# Reading a minibinder's interface with aminopyrimidine aminohydrolase

A methionine stands out at one end of the binding site on aminopyrimidine aminohydrolase, where both helices of a 65-residue minibinder meet its side chain. All structures and binding outcomes described here are computed predictions, not experimental measurements.

Target sequence: MTVTERLLKDTESIWAEYHQHPFVQGIADGTLDKEKFKYYMIQDYLYLLDYTKVFAIGVAKAKDMEFMKRFANSTHAILDGEMDIHRSYMARLGITPEEAEHTKQALDNLSYTSYMLRVAYEEGQAEVAASILSCALSYEAIARQIVAEHPEADKHPFYGEWVSGYVSDSYHEENESLVVLVDRLAADYNEAQLAHLSEIFTACSRYEKAFWDMAWEMRK

Starting binder: MTARERREARVLRLARRAGRRMLRILAENGGGDPDARAELPYLSREVIRLVREATEANAEEDRRQ

Predicted starting complex, target first:
């Protein structure tokens, strides 16, 4: 069993809750209230700003050239790619850049990104890579399950752009590179180190679930 | 120290400097300065270029052997 396969197994029950989540199901069948999606898009934009800081810290502390390149590529991919989708939806929803920049991160959002930032500042390359792996892989898993259950979801006139982005070949390729990186960086880890990686991955998986709850409830 | 080791050390040093600048830009005012934030893609691409050039040089060296 690879390190990543273990991490996924350790969290499979949490990830099962993502697929059943009413927010996710609302995207899948096109019934999600656009006000909830508006709230989510603003909070996710704020999340991505902190998420990008995690990658910048990784580059600033890197000891491994492939880790450095992968984390640098992630800042580029987020800034030029994923945020373009968010800006597109913000325009379609009537959200100005100023509104998004002045909106307060909800507590669940702040707690999640603060956890990842602590790992990035205090721990090593494998640990920080594991901390971002949960978010990256779960989005692909969610979008693929949506299309499997709702074959036209990626063509929906409003939500299709979101679904299409996370089933794309490029998103998959980025995720595979991160899996390879984590498995390589932790290849010689002992059981205590692997348990610690699992603890990090599990914490981020629970924060991800709380983020979906936050979006559904439009929490503060 | 080998040529490969010197090349990799240079890449780590230069790219880490770029990473520190990325972080400073993102941390100031929550990344709210639009002119400073516009620099981020160029810093990212410079890191990728540095690593790619070193990787290509390493591969060329390996092929000669």
């Amino acid at each position: 069993m690879t390190v990543t396969e273990r991490l996924l197994k350790d969290t499979e029950s949490i990830w099962a809750e993502y697929h059943q989540h009413p927010f996710v199901q609302g995207i899948a069948d096109g019934t999600l209230d656009k006000e909830k999606f508006k709230y989510y898009m603003i909070q996710d934009y704020l999340y991505l700003l902190d998420y990008t800081k995690v990658f910048a810290i990784g580059v600033a502390k890197a000891k491994d050239m492939e880790f450095m390149k992968r984390f640098a590529n992630s800042t580029h991919a987020i800034l030029d790619g994923e945020m373009d989708i968010h800006r597109s939806y913000m325009a379609r929803l009537g959200i100005t850049p100023e509104e998004a920049e002045h909106t307060k991160q909800a507590l669940d959002n702040l707690s999640y990104t603060s956890y990842m930032l602590r790992v990035a500042y205090e721990e090593g390359q494998a640990e920080v890579a594991a901390s971002i792996l949960s978010c990256a892989l779960s989005y692909e898993a969610i979008a693929r399950q949506i299309v499997a259950e709702h074959p036209e979801a990626d063509k929906h006139p409003f939500y299709g752009e979101w679904v299409s982005g996370y089933v794309s070949d490029s998103y998959h390729e980025e995720n595979e590179s991160l899996v390879v990186l984590v498995d390589r960086l932790a290849a010689d880890y002992n059981e205590a180190q692997l348990a610690h990686l699992s603890e990090i991955f599990t914490a981020c998986s629970r924060y991800e679930k709380a983020f979906w709850d936050m979006a559904w409830e439009m929490r503060k | 120290m080998t040529a490969r080791e010197r090349r990799e050390a240079r890449v780590l040093r230069l790219a880490r400097r770029a990473g520190r600048r990325m972080l400073r830009i993102l941390a100031e005012n929550g990344g709210g300065d639009p002119d400073a934030r516009a620099e981020l893609p160029y810093l990212s691409r410079e890191v990728i270029r540095l690593v790619r050039e070193a990787t290509e040089a390493n591969a060329e060296e390996d092929r000669r052997q």

That methionine is the target's Met65. From there, the binder's first helix runs past target Ala60 to Thr52, and its second lies along target Ala72, His76 and Leu79. Each mutant is compared with its parent, the best design so far.

1. From what the model says, G31L+R45N likely enhances binding. The binder's loop has no steady contact at Gly31, whereas Leu31 rests against target Leu49 and Met83. In the second helix, Asn45 gives up the arginine's salt bridge to target Asp80. The new hydrophobic packing plausibly outweighs that loss, though neither substitution is tested alone. Both carry forward.

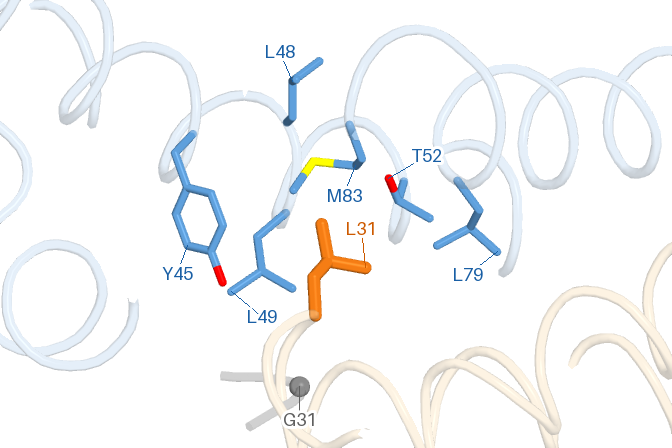
G31L near target Leu49 and Met83, with the old binder overlaid on the new pose (old side chain gray, new orange, target residues blue). In every panel, a dashed line is a polar contact in that particular model; some don't hold up in repeat predictions, and the text doesn't count them.

2. With V51E, the modelled complex seems about as tightly bound. This second-helix position still touches target Met65, Met68 and Lys69, and the glutamate adds a salt bridge to the lysine. The cost of partly burying a charge may cancel the benefit. The parent stays.

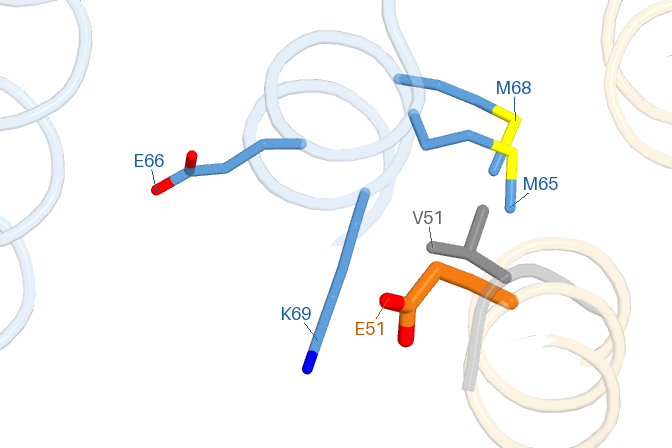
V51E beside target Met65, Met68 and Lys69.

3. L31P is flagged for a possible loss of predicted affinity. Proline keeps target Leu49 but no longer reaches Met83, and binder Gly32 loses its backbone hydrogen bond to target Glu101. A shorter, more rigid residue seems to suit this loop less well.

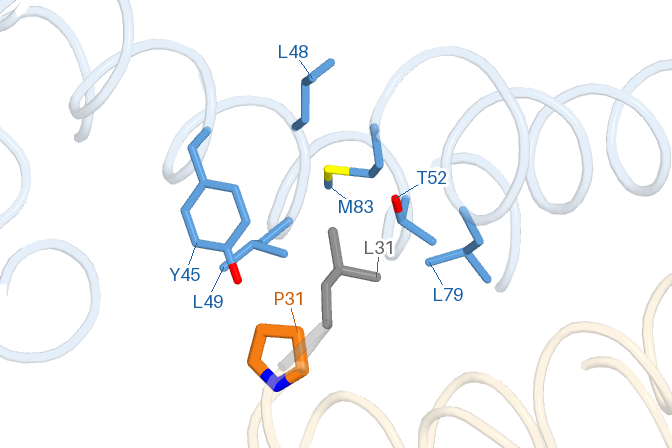
L31P with target Leu49, Leu79 and Met83.

4. Mutant E8M+S44L is predicted to be strongly affinity-reducing. Met8, in the first helix, touches target Met65 as the glutamate does. Leu44, in the second, extends beyond target Ala72 to Thr75 and His76, while neighbouring contacts disappear. Its bulk may prop the helix away, although the pair cannot be separated.

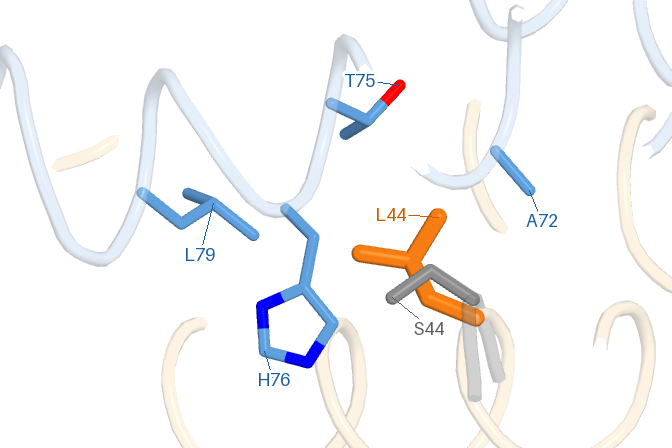
S44L facing target Ala72, Thr75 and His76.

5. According to the model, M22Q+L31E likely diminishes binding sharply. In the first helix, Gln22 loses the methionine's contact with target Val59, while Glu31 lets go of target Leu49 and Met83. Both replace hydrophobic packing with polar groups, so either could be responsible.

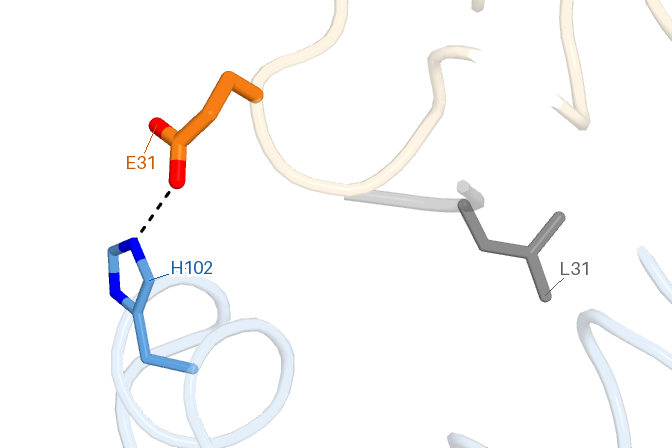
L31E and target His102, with the old binder superimposed on the new pose.

6. With L26V+L31Y, the computed complex seems more loosely bound. The shorter Val26, in the first helix, loses target Leu49. Tyr31 keeps the leucine's partners, adds target Tyr45 and Leu79, and hydrogen-bonds to Thr52. These richer contacts do not explain the decline, a reminder that touching more need not mean fitting better.

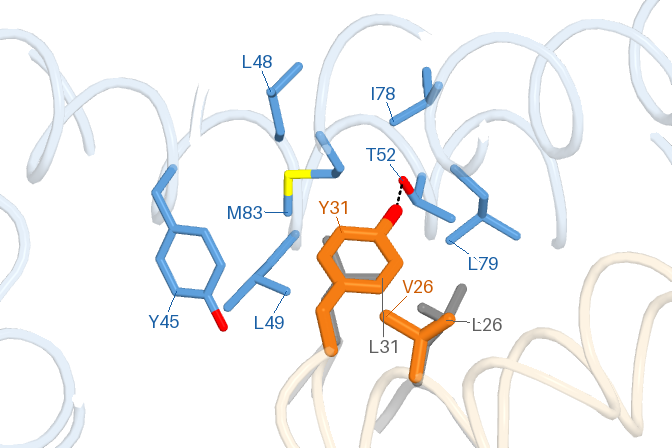
L26V+L31Y among target Tyr45, Leu49, Thr52 and Met83.

7. A15W+I48E is flagged for a possible large drop in predicted affinity. In the parent, binder Ala15 sits against target Met68, and binder Ile48 against target Lys69, Ala72 and Asn73. The mutant cannot be placed reliably, so crowding by tryptophan and burial of glutamate remain conjectures.

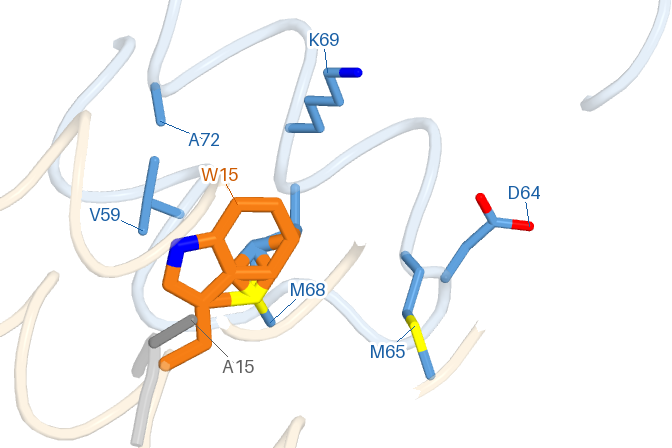
A15W near target Val59, Met65 and Met68.

8. Mutant L40K is classed, by prediction, as strongly affinity-reducing. In the parent, Leu40 of the second helix lies against target Leu79. With lysine, no dependable bound arrangement emerges, suggesting that this hydrophobic spot tolerates a charge poorly.

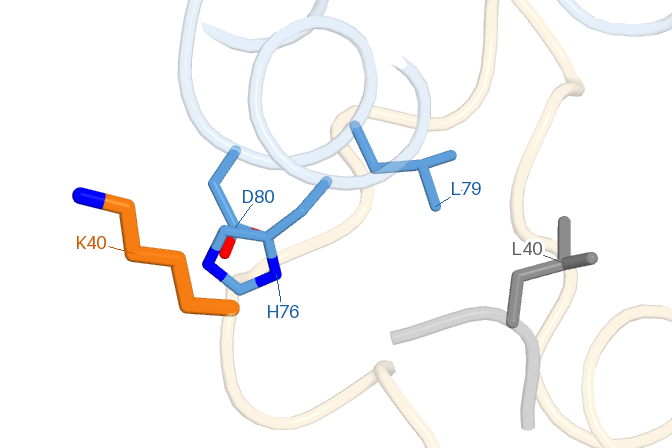
L40K laid onto the parent's pose, near target His76, Leu79 and Asp80.

9. The model indicates that P41R likely enhances binding. Pro41, in the second helix, touches target Leu79; arginine instead lies along His76 and forms a salt bridge with Asp80. The target aspartate regains the kind of partner it lost with R45N, which probably explains the gain. This mutant becomes the parent.

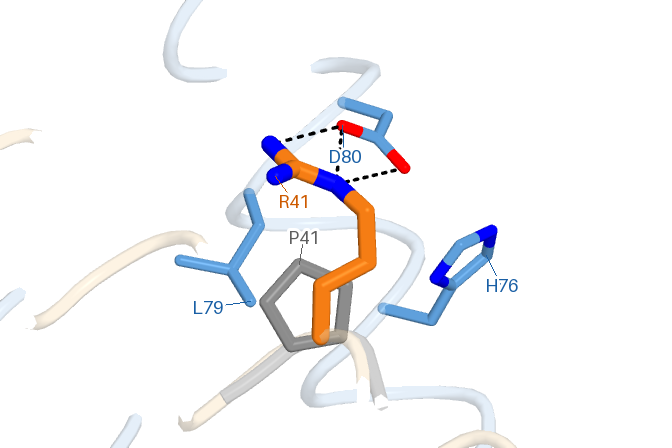
P41R alongside target His76, Leu79 and Asp80.

10. With L40M, the predicted complex seems just as tightly bound. Methionine covers target Leu79 as leucine does. Set beside L40K, this suggests that hydrophobic character matters more here than exact shape. The parent keeps Leu40.

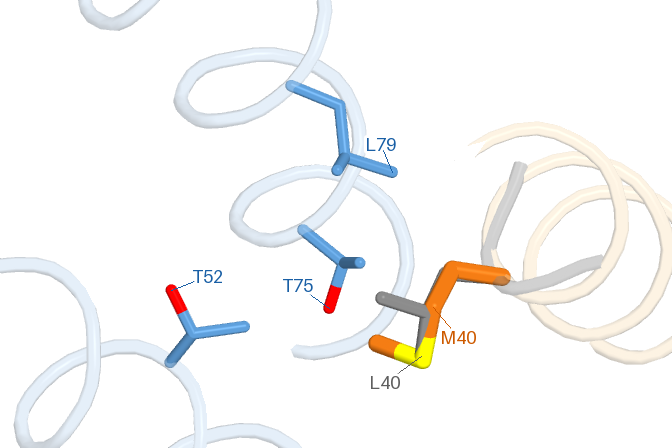
L40M with target Thr52, Thr75 and Leu79.

11. R41E+V47I raises a flag for a possible loss of computed affinity. Glu41 replaces the salt bridge with a negative charge close to target Asp80. Further along the helix, Ile47 keeps target Met68 and Ala72 but loses Val59. Repulsion is a natural explanation, though the isoleucine may contribute.

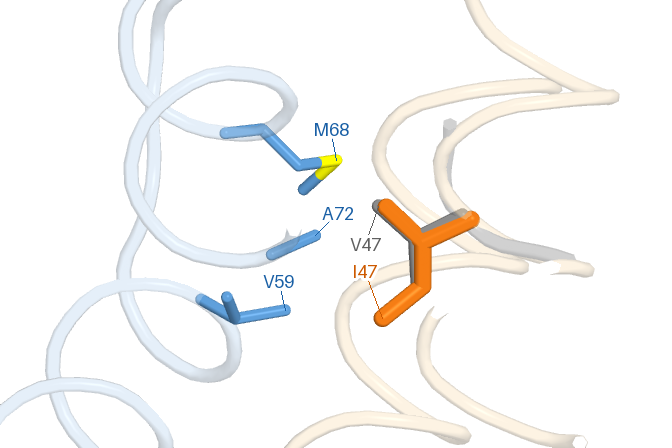
V47I amid target Val59, Met68 and Ala72.

12. Mutant V51I is predicted to be affinity-neutral. Isoleucine meets the same target residues as valine, Met65, Met68 and Lys69, while binder Ala54 slips off target Met65. The extra carbon apparently buys nothing, and valine stays.

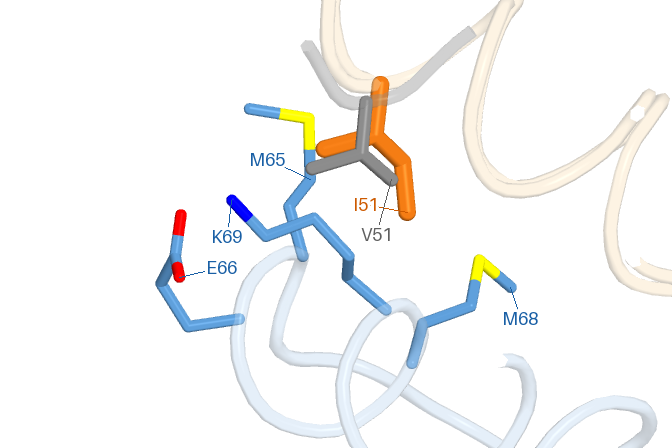
V51I next to target Met65, Met68 and Lys69.

13. From what the model says, R41K likely has little effect on binding. Lysine preserves both the contact with target His76 and the salt bridge to Asp80, supporting the idea that positive charge is what counts. The parent retains arginine.

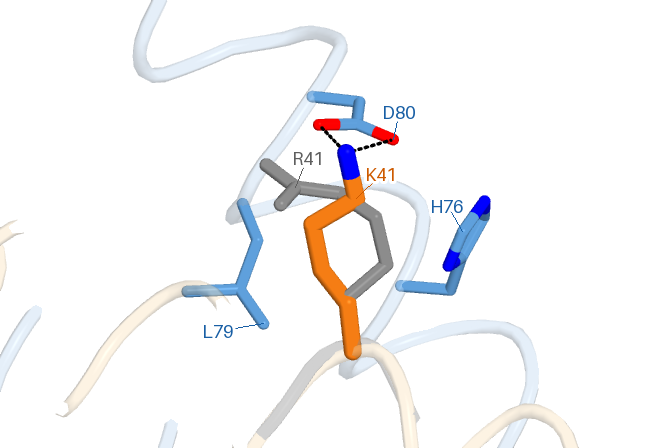
R41K near target His76, Leu79 and Asp80.

14. With G19I, the modelled complex seems far more loosely bound. Gly19, in the first helix, only grazes target Ala56, Val59 and Ala60. Isoleucine presses on them, but binder Val47 and Ile48 lose target Val59 and Lys69, respectively. The side chain may act as a wedge where glycine allows a close approach.

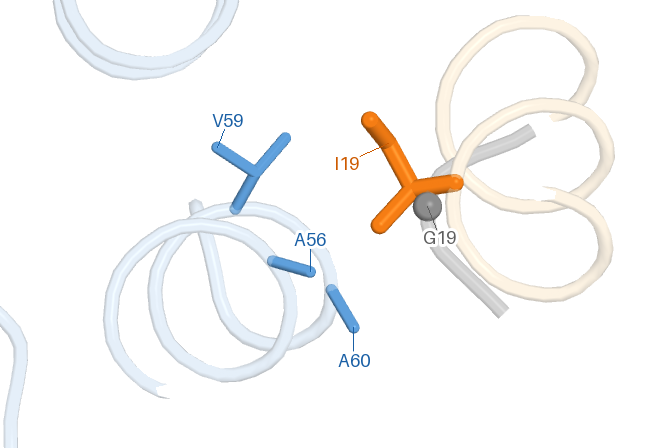
G19I opposite target Ala56, Val59 and Ala60.

15. G19N is flagged for a possible steep loss of predicted affinity. The mutant finds no trustworthy placement, so its contacts cannot be read. Since polar and hydrophobic replacements both fare badly, lack of room is the likeliest cause.

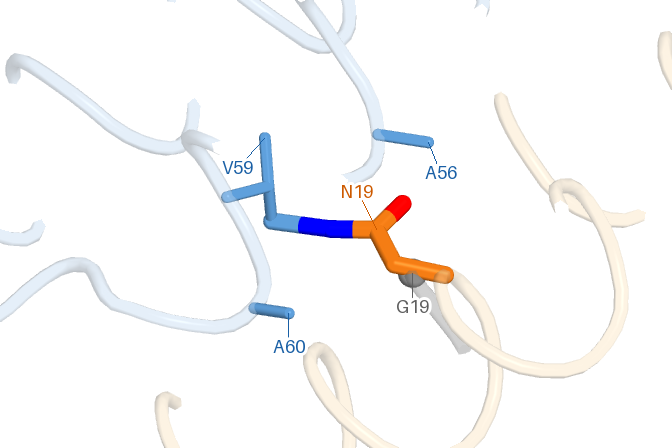
G19N with target Ala56, Val59 and Ala60.

16. Mutant E8Y+A15G is computed to be affinity-enhancing. Tyr8 keeps the contact with target Met65 and adds a hydrogen bond to the backbone of Lys63. Gly15 merely brushes target Val59 and Met68, whereas alanine rests on the latter. The ring may anchor the first helix, or glycine may relieve crowding; their shares are unknown. Both enter the parent.

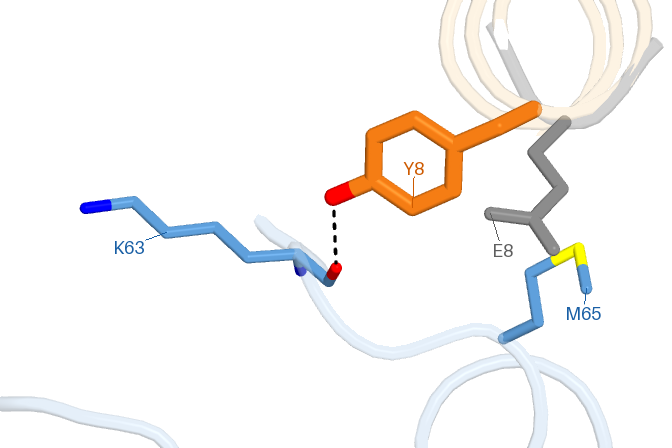
E8Y beside target Lys63 and Met65.

17. The model suggests that L23E likely leaves binding unchanged. This first-helix position keeps target Ile57, loses Lys53 and Ala56, and gains a hydrogen bond to target Tyr121. The polar contact may offset the lost packing. Leucine stays.

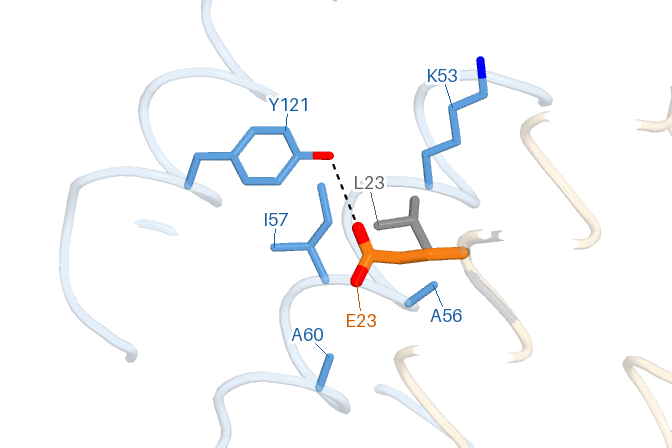
L23E among target Lys53, Ala56, Ile57 and Tyr121.

18. With R20L+L26V, the predicted complex seems about as tightly bound. Leu20, in the first helix, settles on target Ala60, which arginine only skims, while Val26 again loses target Leu49. The effects may cancel, or both may be small. Neither substitution is kept.

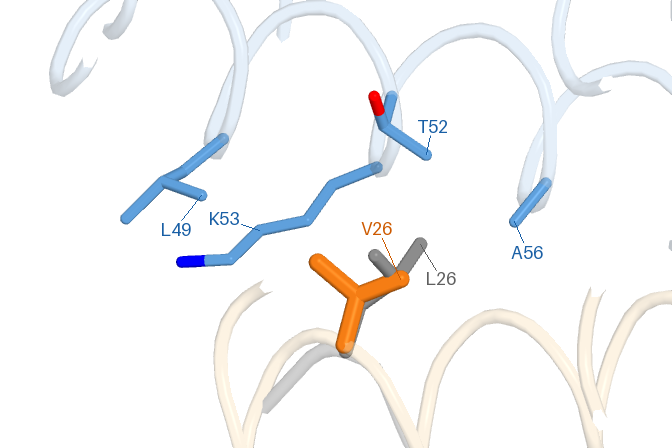
L26V near target Leu49, Thr52 and Lys53.

The best design overall is mutant 16, which carries E8Y+A15G+G31L+P41R+R45N and is predicted to bind far better than the start, with a confidently modelled interface.

Final binder: MTARERRYARVLRLGRRAGRRMLRILAENGLGDPDARAELRYLSNEVIRLVREATEANAEEDRRQ

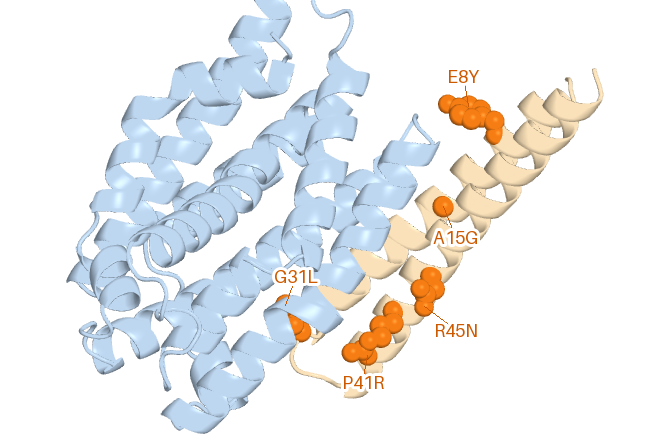
The whole final complex, with the target pale blue, the binder pale orange and side chains that differ from the start as orange spheres.

For this target, the predictions favor a largely hydrophobic binder face. Leu31 in the loop covers target Tyr45, Leu48 and Leu49 in the final complex, and leucine or methionine at position 40 covers target Leu79. Binder Leu23, Leu26, Val47, Ile48 and Val51 extend the packing, although positions 23 and 51 also accept glutamate, which finds a polar partner at each. Position 41 does best with arginine or lysine facing target Asp80, and Tyr8 together with Gly15 is favored near target Met65.

The predictions argue against replacing the binder's Gly19, putting lysine at 40 or putting proline at 31. With less certainty, because these substitutions appear only in pairs, they also disfavor bulky residues at 15 and 44, glutamine at 22, and glutamate at 31, 41 or 48.